The target is a Pellino protein containing an FHA domain, with the sequence: MFSPDQENHPAKAPVKYGELIVLGYNGSLPNGDRGRRKSRFALLKRLKANGVKPSTVHIACTPQAAKAISNKDQHSISYTLSRAQTVVVEYTHDSNTDMFQIGRSTESPIDFVVTDTVPGSQSNSDTQSVQSTISRFACRIICERNPPFTARIYAAGFDSSKNIFLGEKAAKWKTVDGQMDGLTTNGVLVMHPRNGFTEDSKPGVWREISVCGNVFSLRETRSAQQRGKMVCTLERSVVWAVTA

The starting design is a minibinder of 67 residues: MEYYFELTREEFEAFLRRFRGIRQYFEFDSPDGSRLTTREAILDGRYYKLRIIYRKNGRVELRVFEE

Structure prediction before any mutation:
Amino acid sequence: MFSPDQENHPAKAPVKYGELIVLGYNGSLPNGDRGRRKSRFALLKRLKANGVKPSTVHIACTPQAAKAISNKDQHSISYTLSRAQTVVVEYTHDSNTDMFQIGRSTESPIDFVVTDTVPGSQSNSDTQSVQSTISRFACRIICERNPPFTARIYAAGFDSSKNIFLGEKAAKWKTVDGQMDGLTTNGVLVMHPRNGFTEDSKPGVWREISVCGNVFSLRETRSAQQRGKMVCTLERSVVWAVTA
Amino acid sequence: MEYYFELTREEFEAFLRRFRGIRQYFEFDSPDGSRLTTREAILDGRYYKLRIIYRKNGRVELRVFEE
Repeated sequence: MFSPDQENHPAKAPVKYGELIVLGYNGSLPNGDRGRRKSRFALLKRLKANGVKPSTVHIACTPQAAKAISNKDQHSISYTLSRAQTVVVEYTHDSNTDMFQIGRSTESPIDFVVTDTVPGSQSNSDTQSVQSTISRFACRIICERNPPFTARIYAAGFDSSKNIFLGEKAAKWKTVDGQMDGLTTNGVLVMHPRNGFTEDSKPGVWREISVCGNVFSLRETRSAQQRGKMVCTLERSVVWAVTA
Repeated sequence: MEYYFELTREEFEAFLRRFRGIRQYFEFDSPDGSRLTTREAILDGRYYKLRIIYRKNGRVELRVFEE
């Protein structure tokens, strides 16, 4: 439906980068949930650019030093390698991009809120809501504000303090260019259809997106057991983007 | 900075008229019958994110985030 533009002036339609549609959630659905509507999120060019890009890299030798860097009023990603070493990458404003965050949190950084569904009819009534496996700050999409309006997806979203933290046990590595990268615990997967991204495409291969937006096969990033769990949890959380 | 309001539909519509450039990014129908939307708008030259929940009883919950 309709964003009633009730201003004194007719507004021009904003540039639409694409649209996200939630196809399902992790959890049991009762038979015949036929009235349930799909959630939609329009990726519209923002009134004010809010994208970010990596800038200064710091190496902190204590947790206190790392926290001091990440407590600046600036986006950052902290990669904790050990108790004595954290790499903190600052992110600075990028006037050429818009950022959209997706997650289970209702906090202000999240643009597209994904909420849990109630489990099926077999759910125990003593249980409150079933906790979603979707992260509070699951992923982010960054769209270029000028043609060709390229959109890229990255694992993890910045929290309300503008931080992403990859703890000591998180998968992390340095790329060939010496940049840090890593994976989220729950994983962010994108399905690559066999016949390309068309309306007739058939299901294809699931690939994992890293925090810096690199694409990996699940065999590269996860064990066979982990891969089985991740695919099972995604059957109800597939999101399709349509680029305008 | 964040502000919270619980409004009637009429109060919400009056409040919303003060904003310009309203754009709706998000629409989600919750299983409890409420509808959540996210909009972006301008008031007095400042940019705001509005998170709006339309309750089944006709009340509107509004959170306003200054960007």

The site on the target combines strand residues Arg40, Phe41, Ala42 and Leu44 with several loops. These supply Pro14, Leu29 to Asn31, Arg37, Ser39, the mostly basic run from Lys45 to Lys48, and the stretch from Thr106 to Asp116. All structures and effects on binding described here are computed estimates, and none has been measured. Each step alters the current lead, initially the starting design, which has no reliably predicted position on the target.

With Lys49Tyr, in its fourth strand, the binder is expected to bind less tightly. A flexible cation gives way to a neutral aromatic ring, but neither version docks convincingly, so no particular contact can explain the loss. The change is discarded.

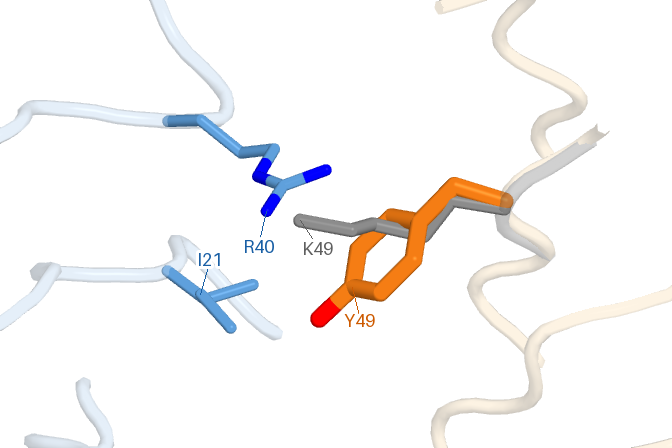
Lys49Tyr near target Ile21 and Arg40, with the old binder laid onto the new pose, the old side chain in gray, the new one in orange and target residues in blue. Throughout, dashed lines are the polar contacts of just the one model drawn; the text counts only contacts that most of the models share.

Predicted affinity for the target decreases following Gly21Lys. Lysine adds charge to a binder loop and has less backbone freedom than glycine. Whether either matters is unclear, since the pose is uncertain before and after, and glycine stays.

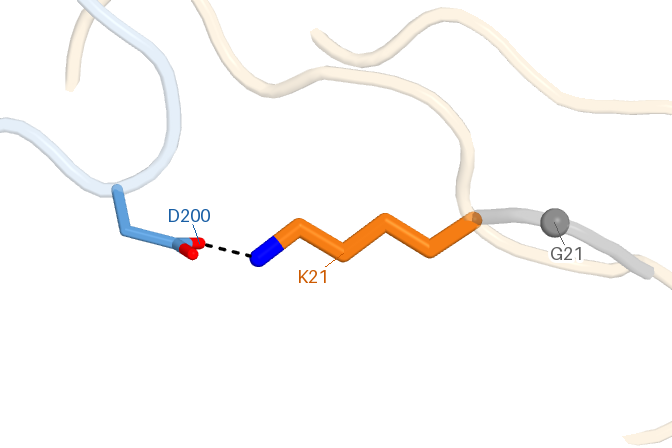
Gly21Lys near target Asp200, with the old binder laid onto the new pose.

Arg20Glu renders the binder neither more nor less potent in its modelled binding. Reversing the charge at this neighbouring loop position leaves the binding mode unresolved, and the current lead is unchanged.

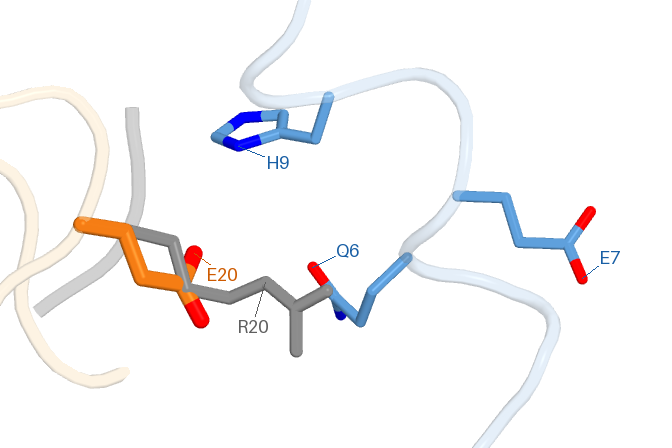
Arg20Glu with target Gln6, Glu7 and His9.

With Glu27Phe, the binder is expected to hold the target less tightly. An acid in its second strand becomes a large hydrophobic residue, which could pay off if it found a surface to cover. No dependable interface appears, however, and the change is dropped.

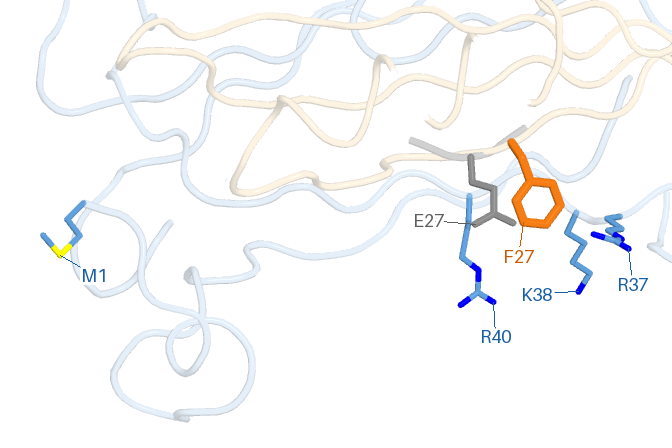
Glu27Phe with target Met1, Arg37, Lys38 and Arg40.

Computed affinity falls following Lys49Ile, again relative to the starting design. Isoleucine generally suits a strand, yet the placement remains uncertain. Both an aromatic and an aliphatic replacement have now fared worse than lysine, which suggests that its charge or flexibility is useful, and it is retained.

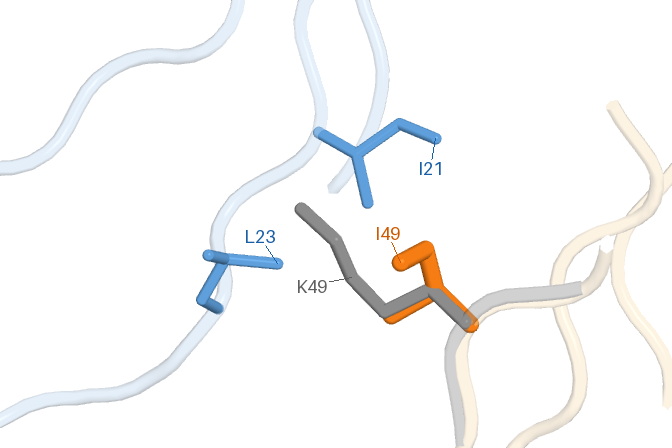
Lys49Ile near target Ile21 and Leu23, with the old binder laid onto the new pose.

Glu40Tyr makes the design a less potent binder in the prediction. The change removes a negative charge from the third strand, but there are no trustworthy contacts to compare, and it is not kept.

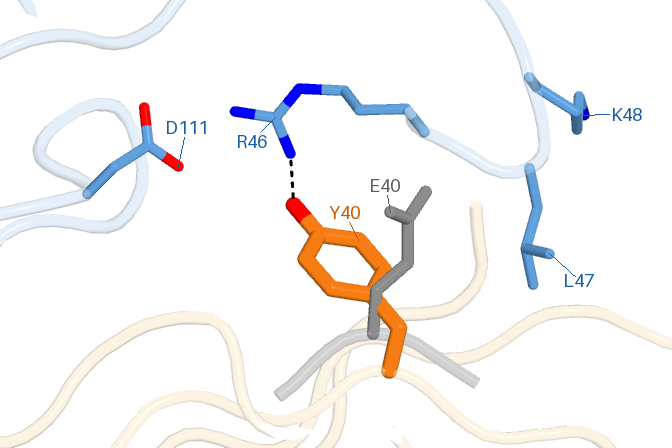
Glu40Tyr with target Arg46, Leu47, Lys48 and Asp111.

With Tyr25Trp and Glu67Asp together, the binder is expected to bind more weakly. One enlarges a ring in the second strand and the other shortens the C-terminal acid. The complex is still poorly defined and the loss cannot be assigned to either change, so both are set aside.

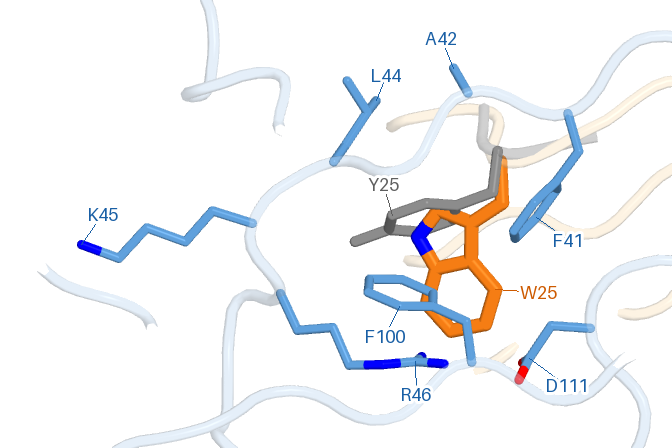
Tyr25Trp with target residues including Phe41, Ala42, Leu44 and Asp111.

Predicted affinity decreases following Gly21Arg, and the binder still lacks a settled position. As with lysine, a long basic side chain does worse here than glycine. The loop may need glycine's flexibility or tolerate added charge poorly, and the current lead stands.

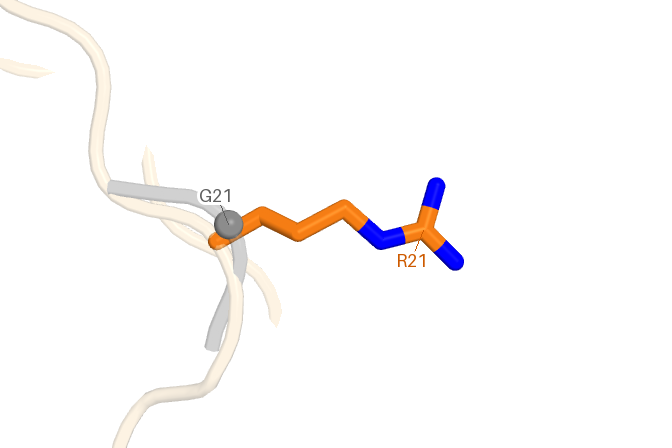
Gly21Arg, with the old binder laid onto the new pose and no target residue close enough to be drawn.

Phe28Gln, in the second strand, renders the binder more potent in its predicted binding. Where the phenylalanine version has no defined pose, this one docks, and Gln28 forms hydrogen bonds to target Ser39 and the backbone of target Val113. An amide can both donate and accept hydrogen bonds, so it plausibly satisfies polar groups that a phenyl ring cannot. This variant becomes the current lead.

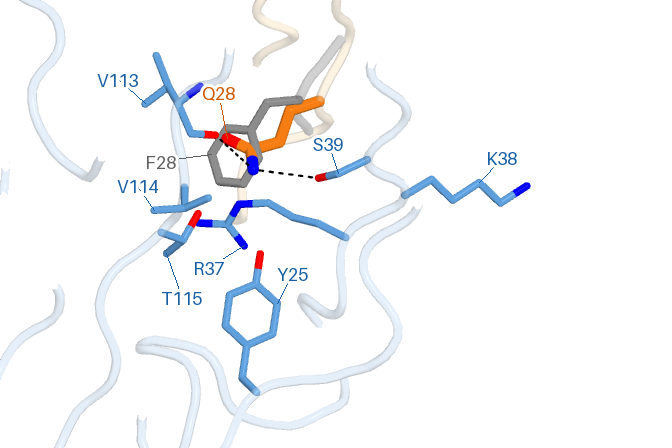
Phe28Gln with target residues including Arg37, Ser39, Val113 and Thr115.

With Glu40Arg, the binder is expected to bind far less tightly. In the current lead, Glu40 lies against target Arg46 and Leu47, forming a salt bridge with the former and a hydrogen bond to the backbone of the latter. With arginine, the design no longer docks reliably. The likely cause is a cation facing a basic loop, and the earlier loss with tyrosine also fits a need for the acid. Glu40 is kept.

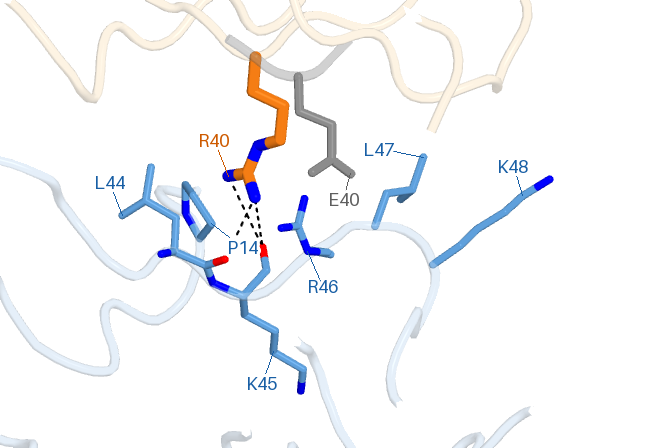
Glu40Arg with target residues including Lys45, Arg46, Leu47 and Lys48.

Modelled affinity declines following Arg51Glu. From the binder's fourth strand, Arg51 rests on target Thr106 and hydrogen-bonds to the backbones of Thr106 and Ile110. Glutamate is shorter and cannot donate to backbone carbonyls, which may be why the pose becomes uncertain. The change is rejected.

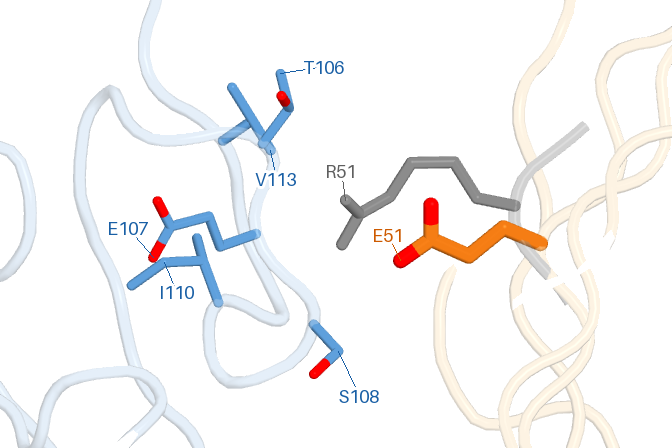
Arg51Glu with target Thr106, Glu107, Ser108, Ile110 and Val113.

Arg23Gln makes the binder more potent according to the prediction. This second-strand residue keeps the same contacts, packing against target Pro14 and Leu47 and hydrogen-bonding to the backbone of Lys45. Elsewhere, binder Asp29 gains a backbone-to-backbone hydrogen bond with target Lys38. Glutamine may help by doing arginine's job without bringing positive charge to the basic loop. The change joins Gln28 in the current lead.

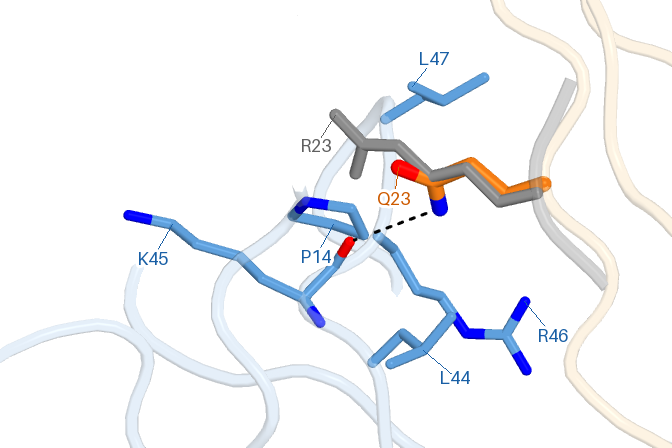
Arg23Gln with target Pro14, Leu44, Lys45, Arg46 and Leu47.

With Phe26Ser, also in the second strand, the binder is expected to bind more tightly. Phenylalanine packs against target Phe41, Phe112 and Val113, whereas serine keeps the first two contacts and adds a hydrogen bond to the backbone of Asp111.

The pose also shifts. Binder Gln28 gives up its bond to target Ser39 and settles against Phe112, while the backbone of binder Asp29 bonds to Ser39 in place of Lys38. Binder Pro31 leaves target Arg37, and binder Arg35 approaches that like charge. Given these mixed exchanges, the gain may reflect a better overall seating of the strand as much as the new hydrogen bond. Ser26 is carried forward.

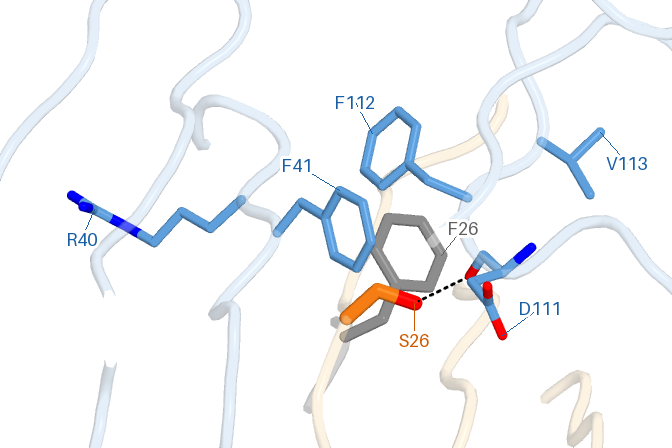
Phe26Ser with target Arg40, Phe41, Asp111, Phe112 and Val113.

Predicted affinity decreases following the paired changes Asp32Asn and Glu67Trp. Binder loop residue 32 only grazes target Asn31 in either form. At the C-terminus, tryptophan packs against target Arg46, which the glutamate merely brushes, but the bond from the binder's Asp29 backbone to target Ser39 disappears. That loss, or the removal of two acids near a partly basic site, may outweigh the added packing. The two changes are not tested separately, and neither is adopted.

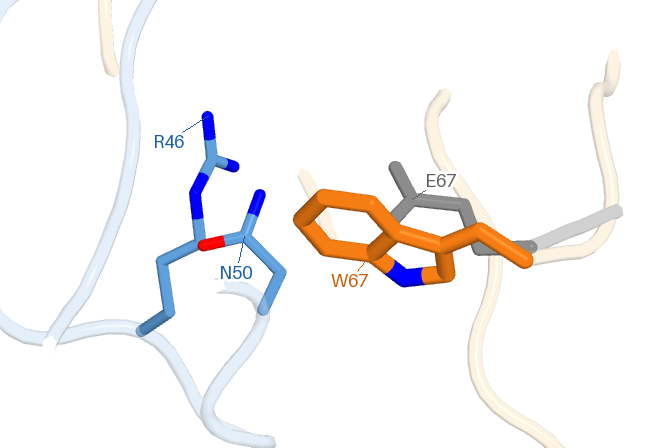
Glu67Trp with target Arg46 and Asn50.

Tyr25Leu and Glu67Gln together render the binder more potent in its computed binding. Leucine preserves the backbone-to-backbone hydrogen bond with target Ala42 and the packing against Leu44 and Asp111, while giving up tyrosine's contact with Phe41 and its hydrogen bond to Asp111. Binder residue 67 remains peripheral, moving from the edge of target Arg46 to the edges of Lys48 and Ser108. These contacts do not readily explain the gain, and neither change can be credited alone. Both are kept.

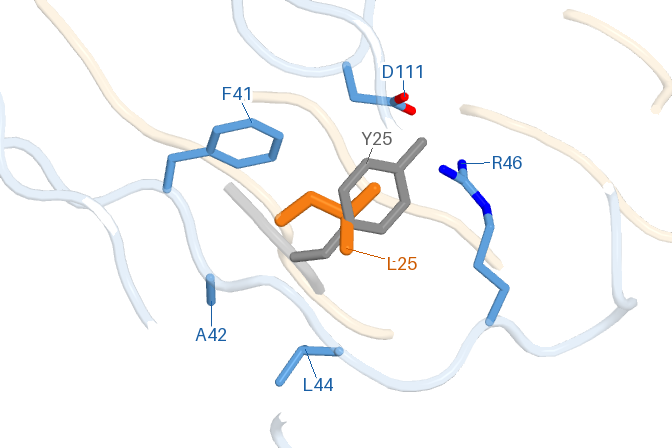
Tyr25Leu with target Phe41, Ala42, Leu44, Arg46 and Asp111.

The best design overall thus carries Arg23Gln, Tyr25Leu, Phe26Ser, Phe28Gln and Glu67Gln. It has a confidently modelled interface and is predicted to bind far better than the starting design. Its sequence is: MEYYFELTREEFEAFLRRFRGIQQLSEQDSPDGSRLTTREAILDGRYYKLRIIYRKNGRVELRVFEQ

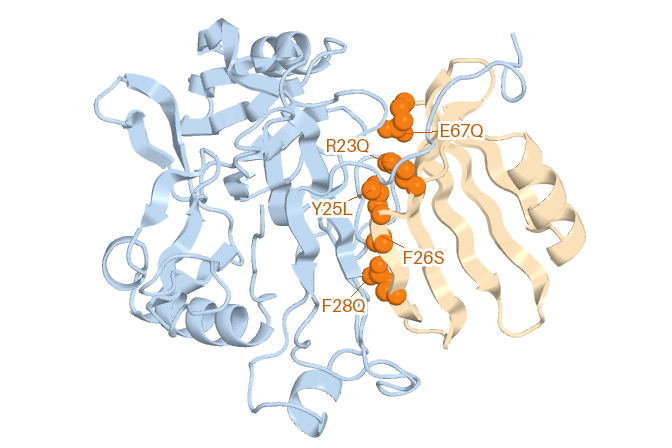
The final complex, with the target in pale blue, the binder in pale orange and the side chains that differ from the start as orange spheres.

For this target, the predictions favor a binder strand that pairs with the backbone at Ala42 and presents small or medium side chains, several able to form hydrogen bonds. In this scaffold, that means binder Gln23 reaching the target's Lys45 backbone, Ser26 the Asp111 backbone and Gln28 the Val113 backbone, with Leu25 packing against Leu44. Nonpolar contacts surround this strand: binder Ile42 and Tyr47 meet target Leu47, Leu36 meets Val113, Pro31 meets Pro30 and Thr115, and Phe65 meets Ser108. These positions are not varied, so their preferences remain untested.

The predictions also favor charge matched to each part of the site. The basic loop around target Arg46 calls for an acid at binder position 40, while the loop from Thr106 to Asp111 suits long, basic hydrogen-bond donors. Binder Lys49, Arg51 and Arg63 all bond to that loop's backbone, and Lys49 also forms a salt bridge with Asp111, despite lying near target Arg46. The choices to avoid are charge reversal at binder position 51 and especially 40, and phenylalanine at 26 or 28. On weaker evidence, from designs without a defined pose, the same holds for hydrophobic replacements at 27, 40 or 49 and basic residues in place of Gly21.